Q: What is the target, and where does the binder sit?

A: It is a TetR family transcriptional regulator from Mycobacteriaceae. The site is a mostly helical surface, with hydrophobic side chains flanked by charged ones. All structures and binding effects here are computed, not measured.

Q: The target sequence is: MSRVDMASAPAATIGSVVELDSLLRQLATGTLSETNVATSRLLDAAREEFIAHGIARTAVGDIARRAGVSRPTLYRKCGDKEDIVAAVLVRETTEFFVRAQAVLAPLSNAEDRMVEAFVMGMREARHHPLVAALKEFDSESFSRNVFDVNAAGYQGLLAVIAELLSDDSYPVPAVKRALDLALRLTSTFLVNPSDLLPTDTDTNTREFAIRYLLPLMRAAR

The starting minibinder, with three helices, is: MSEEEKEKNLFNALKLYSAARILLLSTVELAKTGANKKSVKKFRRALDALVEAVEEAIIVSKELSDKINELIEAIKELLERLEEEVEEEEEE

Backbone model:
Amino acid sequence: MSRVDMASAPAATIGSVVELDSLLRQLATGTLSETNVATSRLLDAAREEFIAHGIARTAVGDIARRAGVSRPTLYRKCGDKEDIVAAVLVRETTEFFVRAQAVLAPLSNAEDRMVEAFVMGMREARHHPLVAALKEFDSESFSRNVFDVNAAGYQGLLAVIAELLSDDSYPVPAVKRALDLALRLTSTFLVNPSDLLPTDTDTNTREFAIRYLLPLMRAAR
Amino acid sequence: MSEEEKEKNLFNALKLYSAARILLLSTVELAKTGANKKSVKKFRRALDALVEAVEEAIIVSKELSDKINELIEAIKELLERLEEEVEEEEEE
Repeated sequence: MSRVDMASAPAATIGSVVELDSLLRQLATGTLSETNVATSRLLDAAREEFIAHGIARTAVGDIARRAGVSRPTLYRKCGDKEDIVAAVLVRETTEFFVRAQAVLAPLSNAEDRMVEAFVMGMREARHHPLVAALKEFDSESFSRNVFDVNAAGYQGLLAVIAELLSDDSYPVPAVKRALDLALRLTSTFLVNPSDLLPTDTDTNTREFAIRYLLPLMRAAR
Repeated sequence: MSEEEKEKNLFNALKLYSAARILLLSTVELAKTGANKKSVKKFRRALDALVEAVEEAIIVSKELSDKINELIEAIKELLERLEEEVEEEEEE
């Protein structure tokens, strides 16, 4: 037992608050390299270049020019192009997951979490300018890399999400199957939307999830 | 390494980073709302799956690799404390 546990408050609660503050500060900074205003402005310049021209076609020099810095300065602060791409994408995904956690955490069961996760994911995909740029300028990369089901990254992400979404009513393997189907449908709807199965609004997306995804999840139990 | 292979490795690492972020945020929420034996076992399985996936991945970006490992260590530390607390409560 922690010796702090001798106090009236539970030790895990006290320790969790201290660790939460540290972890939240680290998470709130969101970047791989730095957390200051200057680095954030450099990543903003990269983001704008990626939105305007695509990731593959953007050169480090283009980012430096937009940011008003030299290439050596950009390298020193943000690394090479792959580091810059990673930092931008990490920052974007971090912001999305913070919003998602706030919505999903109060939900009490796996079915509600699945429906709202799907609605949020489709909304993000419909409106995010980097997703639009990936679809327009880097479409082969997007299709090839996002749903590489044999890759450790996809399997790791799927396993974590499935454990977190599961409850006593939904064993992990069933949730994994439902998530895999949902992710494949998301990819398809993003590239080639269906008039028969519309997901163009939150209302339509929620109706789709309730009518079609939940029965698949229930069947996989 | 080819550009196609570098790209594949980047997206793979981003998925693992996302998984680590999700698990950390969820573990923090578990600590705030109260853990029990069932929930800590569930979270331990999730962490083990994440660690296994990270060990199998090729993460070329040192910075991204360092960040993923930082998150995993934070999750490990928090979860270990929750596991200890749950064990002590059962002994009481």

If Arg21Leu/Ala49Leu/Glu85Arg were built, would it bind better than the start?

A: Probably not; it is predicted to fall far short. In helix 1, Arg21 hydrogen-bonds to the backbone of target Leu27. Leucine loses that bond, keeps target Thr94 and adds Phe97 and Val160. Binder Leu49 and Arg85 only graze the target. The pose changes, and no single mutation can be blamed.

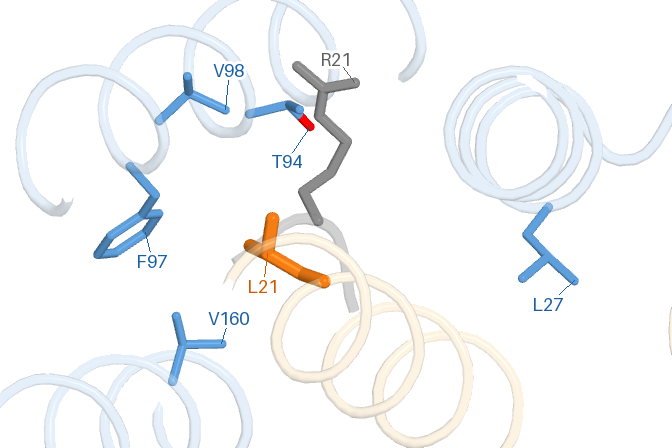
Arg21Leu near target Leu27, Thr94, Phe97 and Val160, with the old side chain gray, the new one orange and target residues blue. In every panel, a dashed line is a polar contact in that particular model; the discussion ignores those that don't recur across predictions.

Q: How should Leu25Ala/Leu64Arg/Leu78Phe rank against the start?

A: Far below it, with no reliable binding pose predicted. Binder Leu25 originally rests on target Gln101, Leu64 brushes target Ala86 and Val90, and Leu78 has no stable contact. Lost packing or a charge beside a nonpolar patch could contribute.

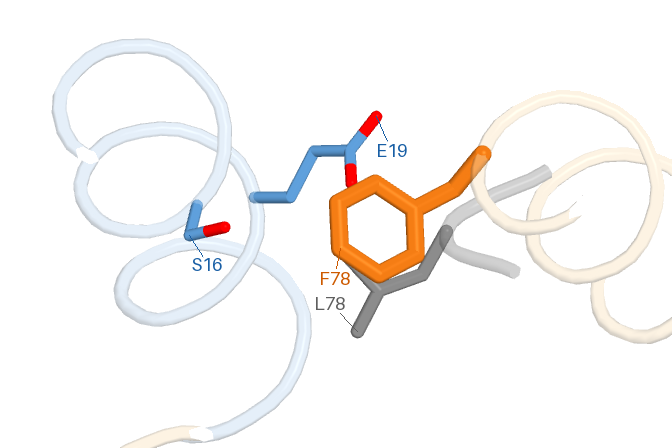
Leu78Phe, overlaid on the earlier pose, near target Ser16 and Glu19.

Q: Is binding preserved with Asn12Val?

A: No, predicted binding drops sharply, and the pose becomes uncertain. Binder Asn12 sits against target Gly153 and hydrogen-bonds to its backbone. Valine's branched, nonpolar side chain cannot make such a bond, which may explain the loss.

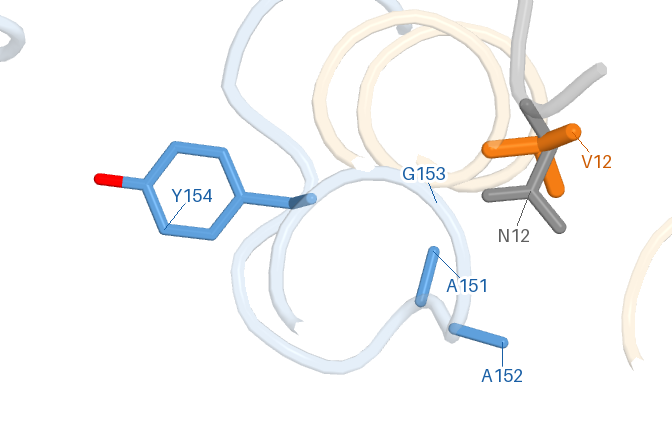
Asn12Val, overlaid on the earlier pose, near target Ala152, Gly153 and Tyr154.

Q: Would Glu29Tyr beat the current lead, still the starting design?

A: Probably not; they are predicted to be even. Both side chains touch target Ala105. Tyrosine also reaches target Gln101, without evident benefit.

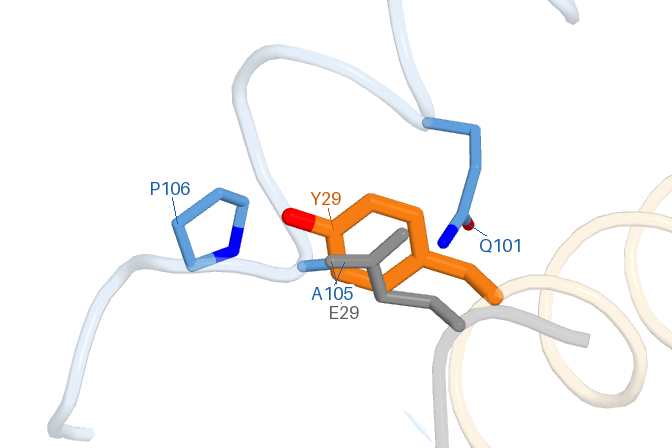
Glu29Tyr near target Gln101, Ala105 and Pro106.

Q: Where does Ala19Met/Glu63Ala/Glu88Asp rank?

A: Level with the lead in predicted binding. Met19 keeps alanine's contacts with target Leu157 and Val160 and adds Ile161. Ala63 removes a negative charge near target Asp83, while binder position 88 stays off the interface. These plausible gains bring no net advantage.

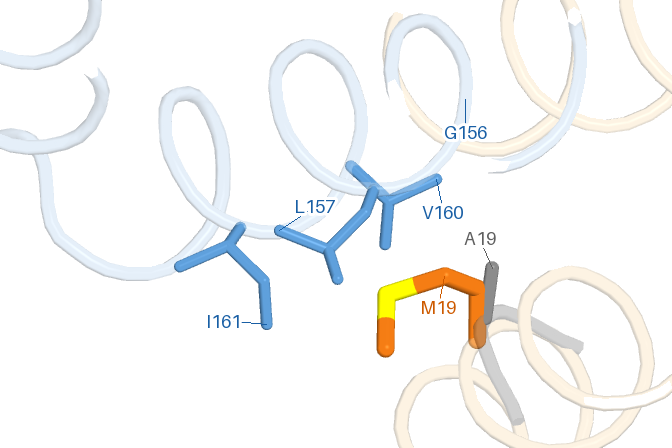
Ala19Met near target Leu157, Val160 and Ile161.

Q: Does Phe11Met preserve binding?

A: No, it is predicted to weaken. Both residues lie against target Asn145, so the contacts alone don't explain it. A flat, rigid ring may fit better than a flexible chain.

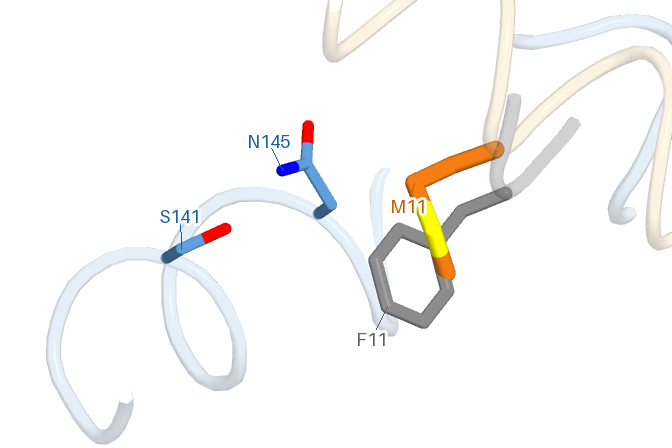
Phe11Met near target Ser141 and Asn145.

Q: Assuming Asn12Glu/Leu24Asp/Ala46Glu were built, would it beat the lead?

A: Probably not; it is expected to fall far short, with no dependable pose. In the lead, these positions touch target Gly153, Leu27 and Glu163, respectively. The acids could disrupt the backbone hydrogen bond, spoil a hydrophobic contact and repel the target's glutamate, though their effects aren't separated.

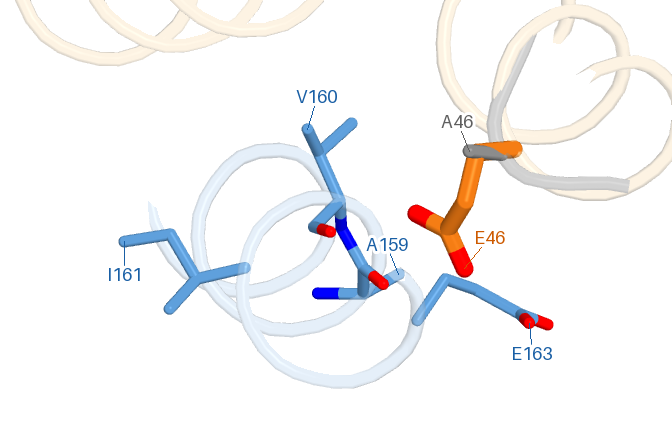
Ala46Glu, overlaid on the earlier pose, near target Ala159, Val160 and Glu163.

Q: How does Arg45Ser compare with the lead?

A: The prediction puts them level. In helix 2, Arg45 forms a salt bridge with target Glu163, which serine hardly reaches. The bridge from binder Glu7 to target Arg144 also disappears, suggesting neither is essential.

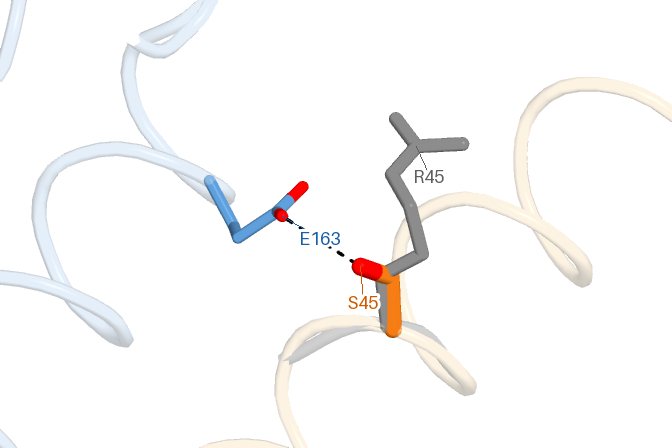
Arg45Ser near target Glu163.

Q: Does binding survive Ser18Ala/Leu23Met/Ala31Leu?

A: It is predicted to fall steeply, and no convincing pose emerges. In the lead, Ser18 touches target Phe97, Leu23 skims target Val160 and Leu164, and Ala31 makes no lasting contact. The larger side chains might disturb the binder's own packing, but the cause is unresolved.

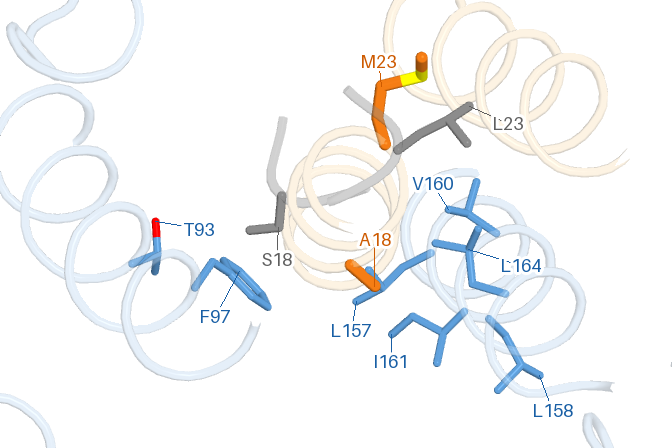
Ser18Ala and Leu23Met, overlaid on the earlier pose, near target Phe97, Val160 and Leu164.

Q: Would Ala53Ile/Leu64Phe/Glu85Ser outdo the lead?

A: Probably not; modelled binding is weaker. Ile53 turns alanine's glancing contact into packing against target Ala152, Gln155 and Gly156. Phe64 loses leucine's light touch, and binder position 85 remains uninvolved. The pose shifts, separating binder Glu4 from target Arg144 and breaking binder Glu7's hydrogen bond to target Ser141. Those losses may outweigh the new packing.

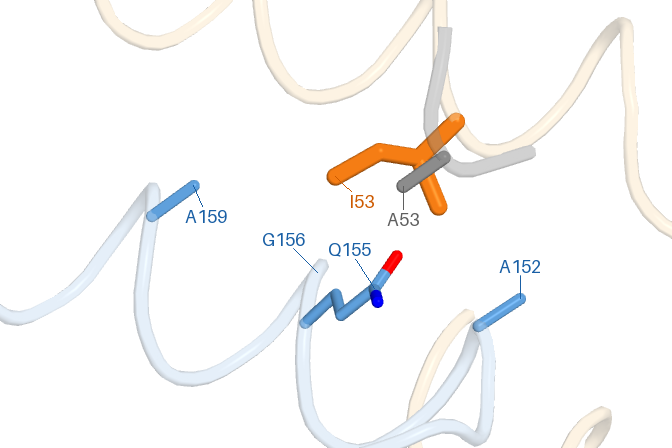
Ala53Ile near target Ala152, Gln155 and Gly156.

Q: How should Leu10Phe be ranked?

A: Above the start in predicted binding, so it becomes the current lead. This helix 1 ring keeps leucine's contacts with target Val85 and Ala86 and reaches Glu82. The pose shifts: binder Arg21 gains a salt bridge to target Glu34, while binder Ser18, Ile22 and Leu25 lose some packing. The benefit may come from both fuller coverage and repositioning.

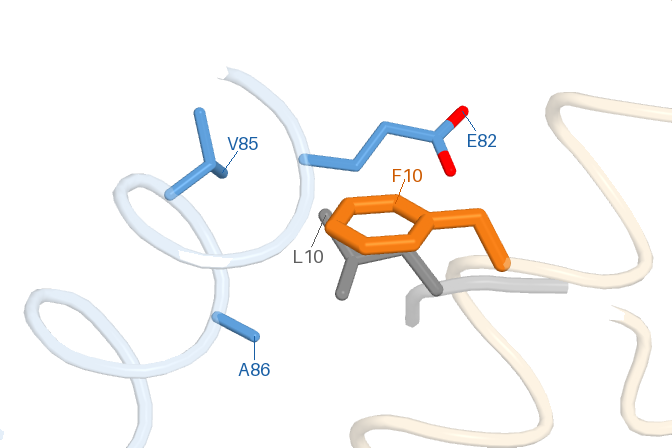
Leu10Phe near target Glu82, Val85 and Ala86.

Q: Is binding preserved when Glu92Ser is added to that lead?

A: Yes, it is predicted to be essentially unchanged. Neither residue at the binder's tail makes steady contact with the target, and the mutation is not kept.

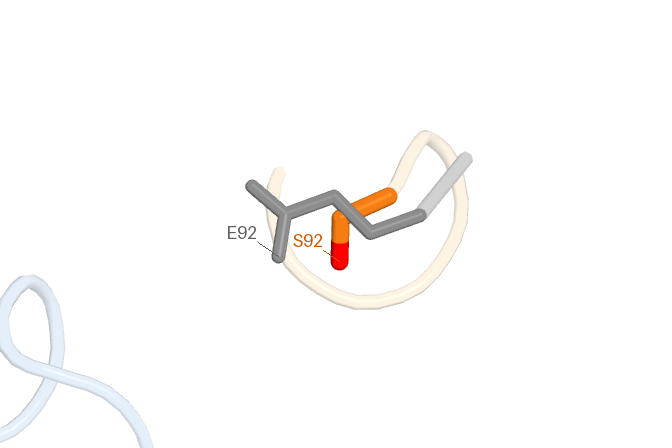
Glu92Ser, with no target residue close enough to draw.

Q: If Ser18Ile were built, would it beat the lead?

A: Probably not; a tie is expected. In this lead, serine only grazes target Val90 and Thr93. Isoleucine settles against that threonine, so the bulk seems tolerated, but the lead keeps Ser18.

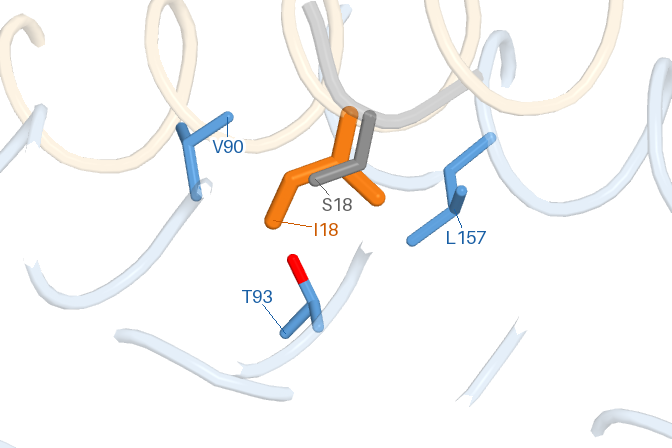
Ser18Ile near target Val90, Thr93 and Leu157.

Q: Where does Lys15Ile/Arg21Leu/Glu63Tyr rank?

A: Above the lead in predicted binding, and all three mutations carry forward. Ile15 gives up lysine's hydrogen bonds to the backbone of target Asn145 and Val146 but stays against Gly153, Tyr154 and Leu157. Leu21 loses arginine's salt bridge to target Glu34 and hydrogen bond to Thr94, and lies against Thr94 and Phe97. In helix 3, Tyr63 replaces an acid near target Asp83 with a ring covering Ala86, Ala87 and Val90.

The pose shifts too, and binder Tyr17 now hydrogen-bonds to target Thr94. Uncharged side chains plausibly suit these largely nonpolar patches, but none earns individual credit. Arg21Leu also appeared in a much poorer variant, so the accompanying residues seem to matter.

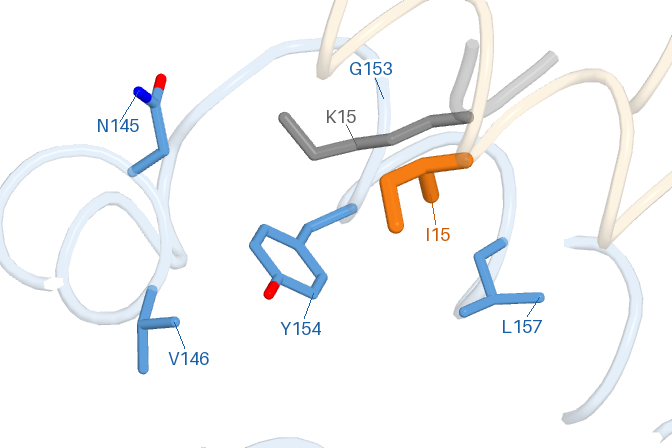
Lys15Ile near target Asn145, Val146, Gly153, Tyr154 and Leu157.

Q: Does Leu25Phe/Lys42Glu/Leu64His preserve binding?

A: No, computed binding is reduced, so the lead stands. Phe25 retains leucine's contacts with target Phe97, Val98 and Gln101, and His64 likewise retains target Ala86. Glu42 loses lysine's packing against target Glu163 and its hydrogen bond to the backbone of Ser166. Repulsion between the glutamates is plausible, though that change isn't isolated.

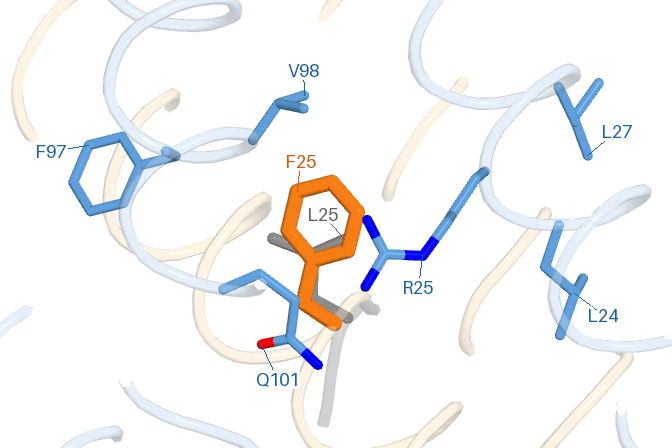
Leu25Phe near target Phe97, Val98 and Gln101.

Q: Which design is best overall?

A: The one carrying Leu10Phe/Lys15Ile/Arg21Leu/Glu63Tyr. It is predicted to bind far better than the start, with a confidently modelled interface.

Its sequence is: MSEEEKEKNFFNALILYSAALILLLSTVELAKTGANKKSVKKFRRALDALVEAVEEAIIVSKYLSDKINELIEAIKELLERLEEEVEEEEEE

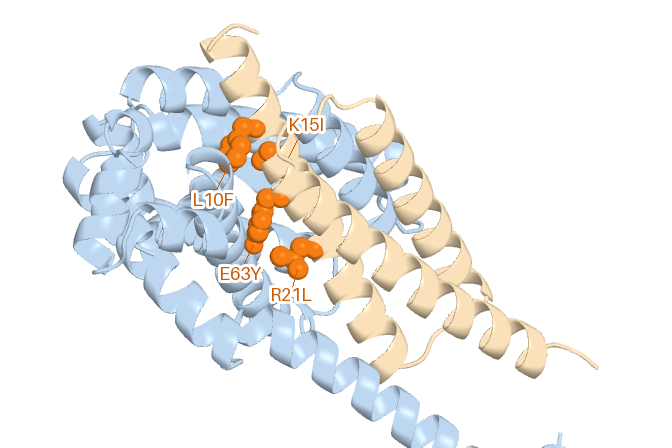
The final complex, with the target pale blue, the binder pale orange and side chains that differ from the start as orange spheres.

Q: What does this target want from a binder?

A: The predictions favor a largely hydrophobic face on helix 1. The clearest preferences are Phe10 against target Val85, Ala86 and Leu89, Phe11 against target Asn145, and a polar Asn12 bonding to the backbone of target Gly153. As a group, they also favor aliphatic Ile15 by target Tyr154 and Leu157, Leu21 by target Phe97, and aromatic Tyr63 over target Ala86 and Val90.

Binder positions 18, 29, 45 and 92 tolerate the single mutations tried, and extra contacts alone don't ensure better predicted binding. The predictions argue against replacing Asn12 or giving up the ring of Phe11. More tentatively, since the evidence comes from combined mutations, they disfavor acids facing target Glu163 or Leu27, and arginine or aromatic rings in place of binder Leu64.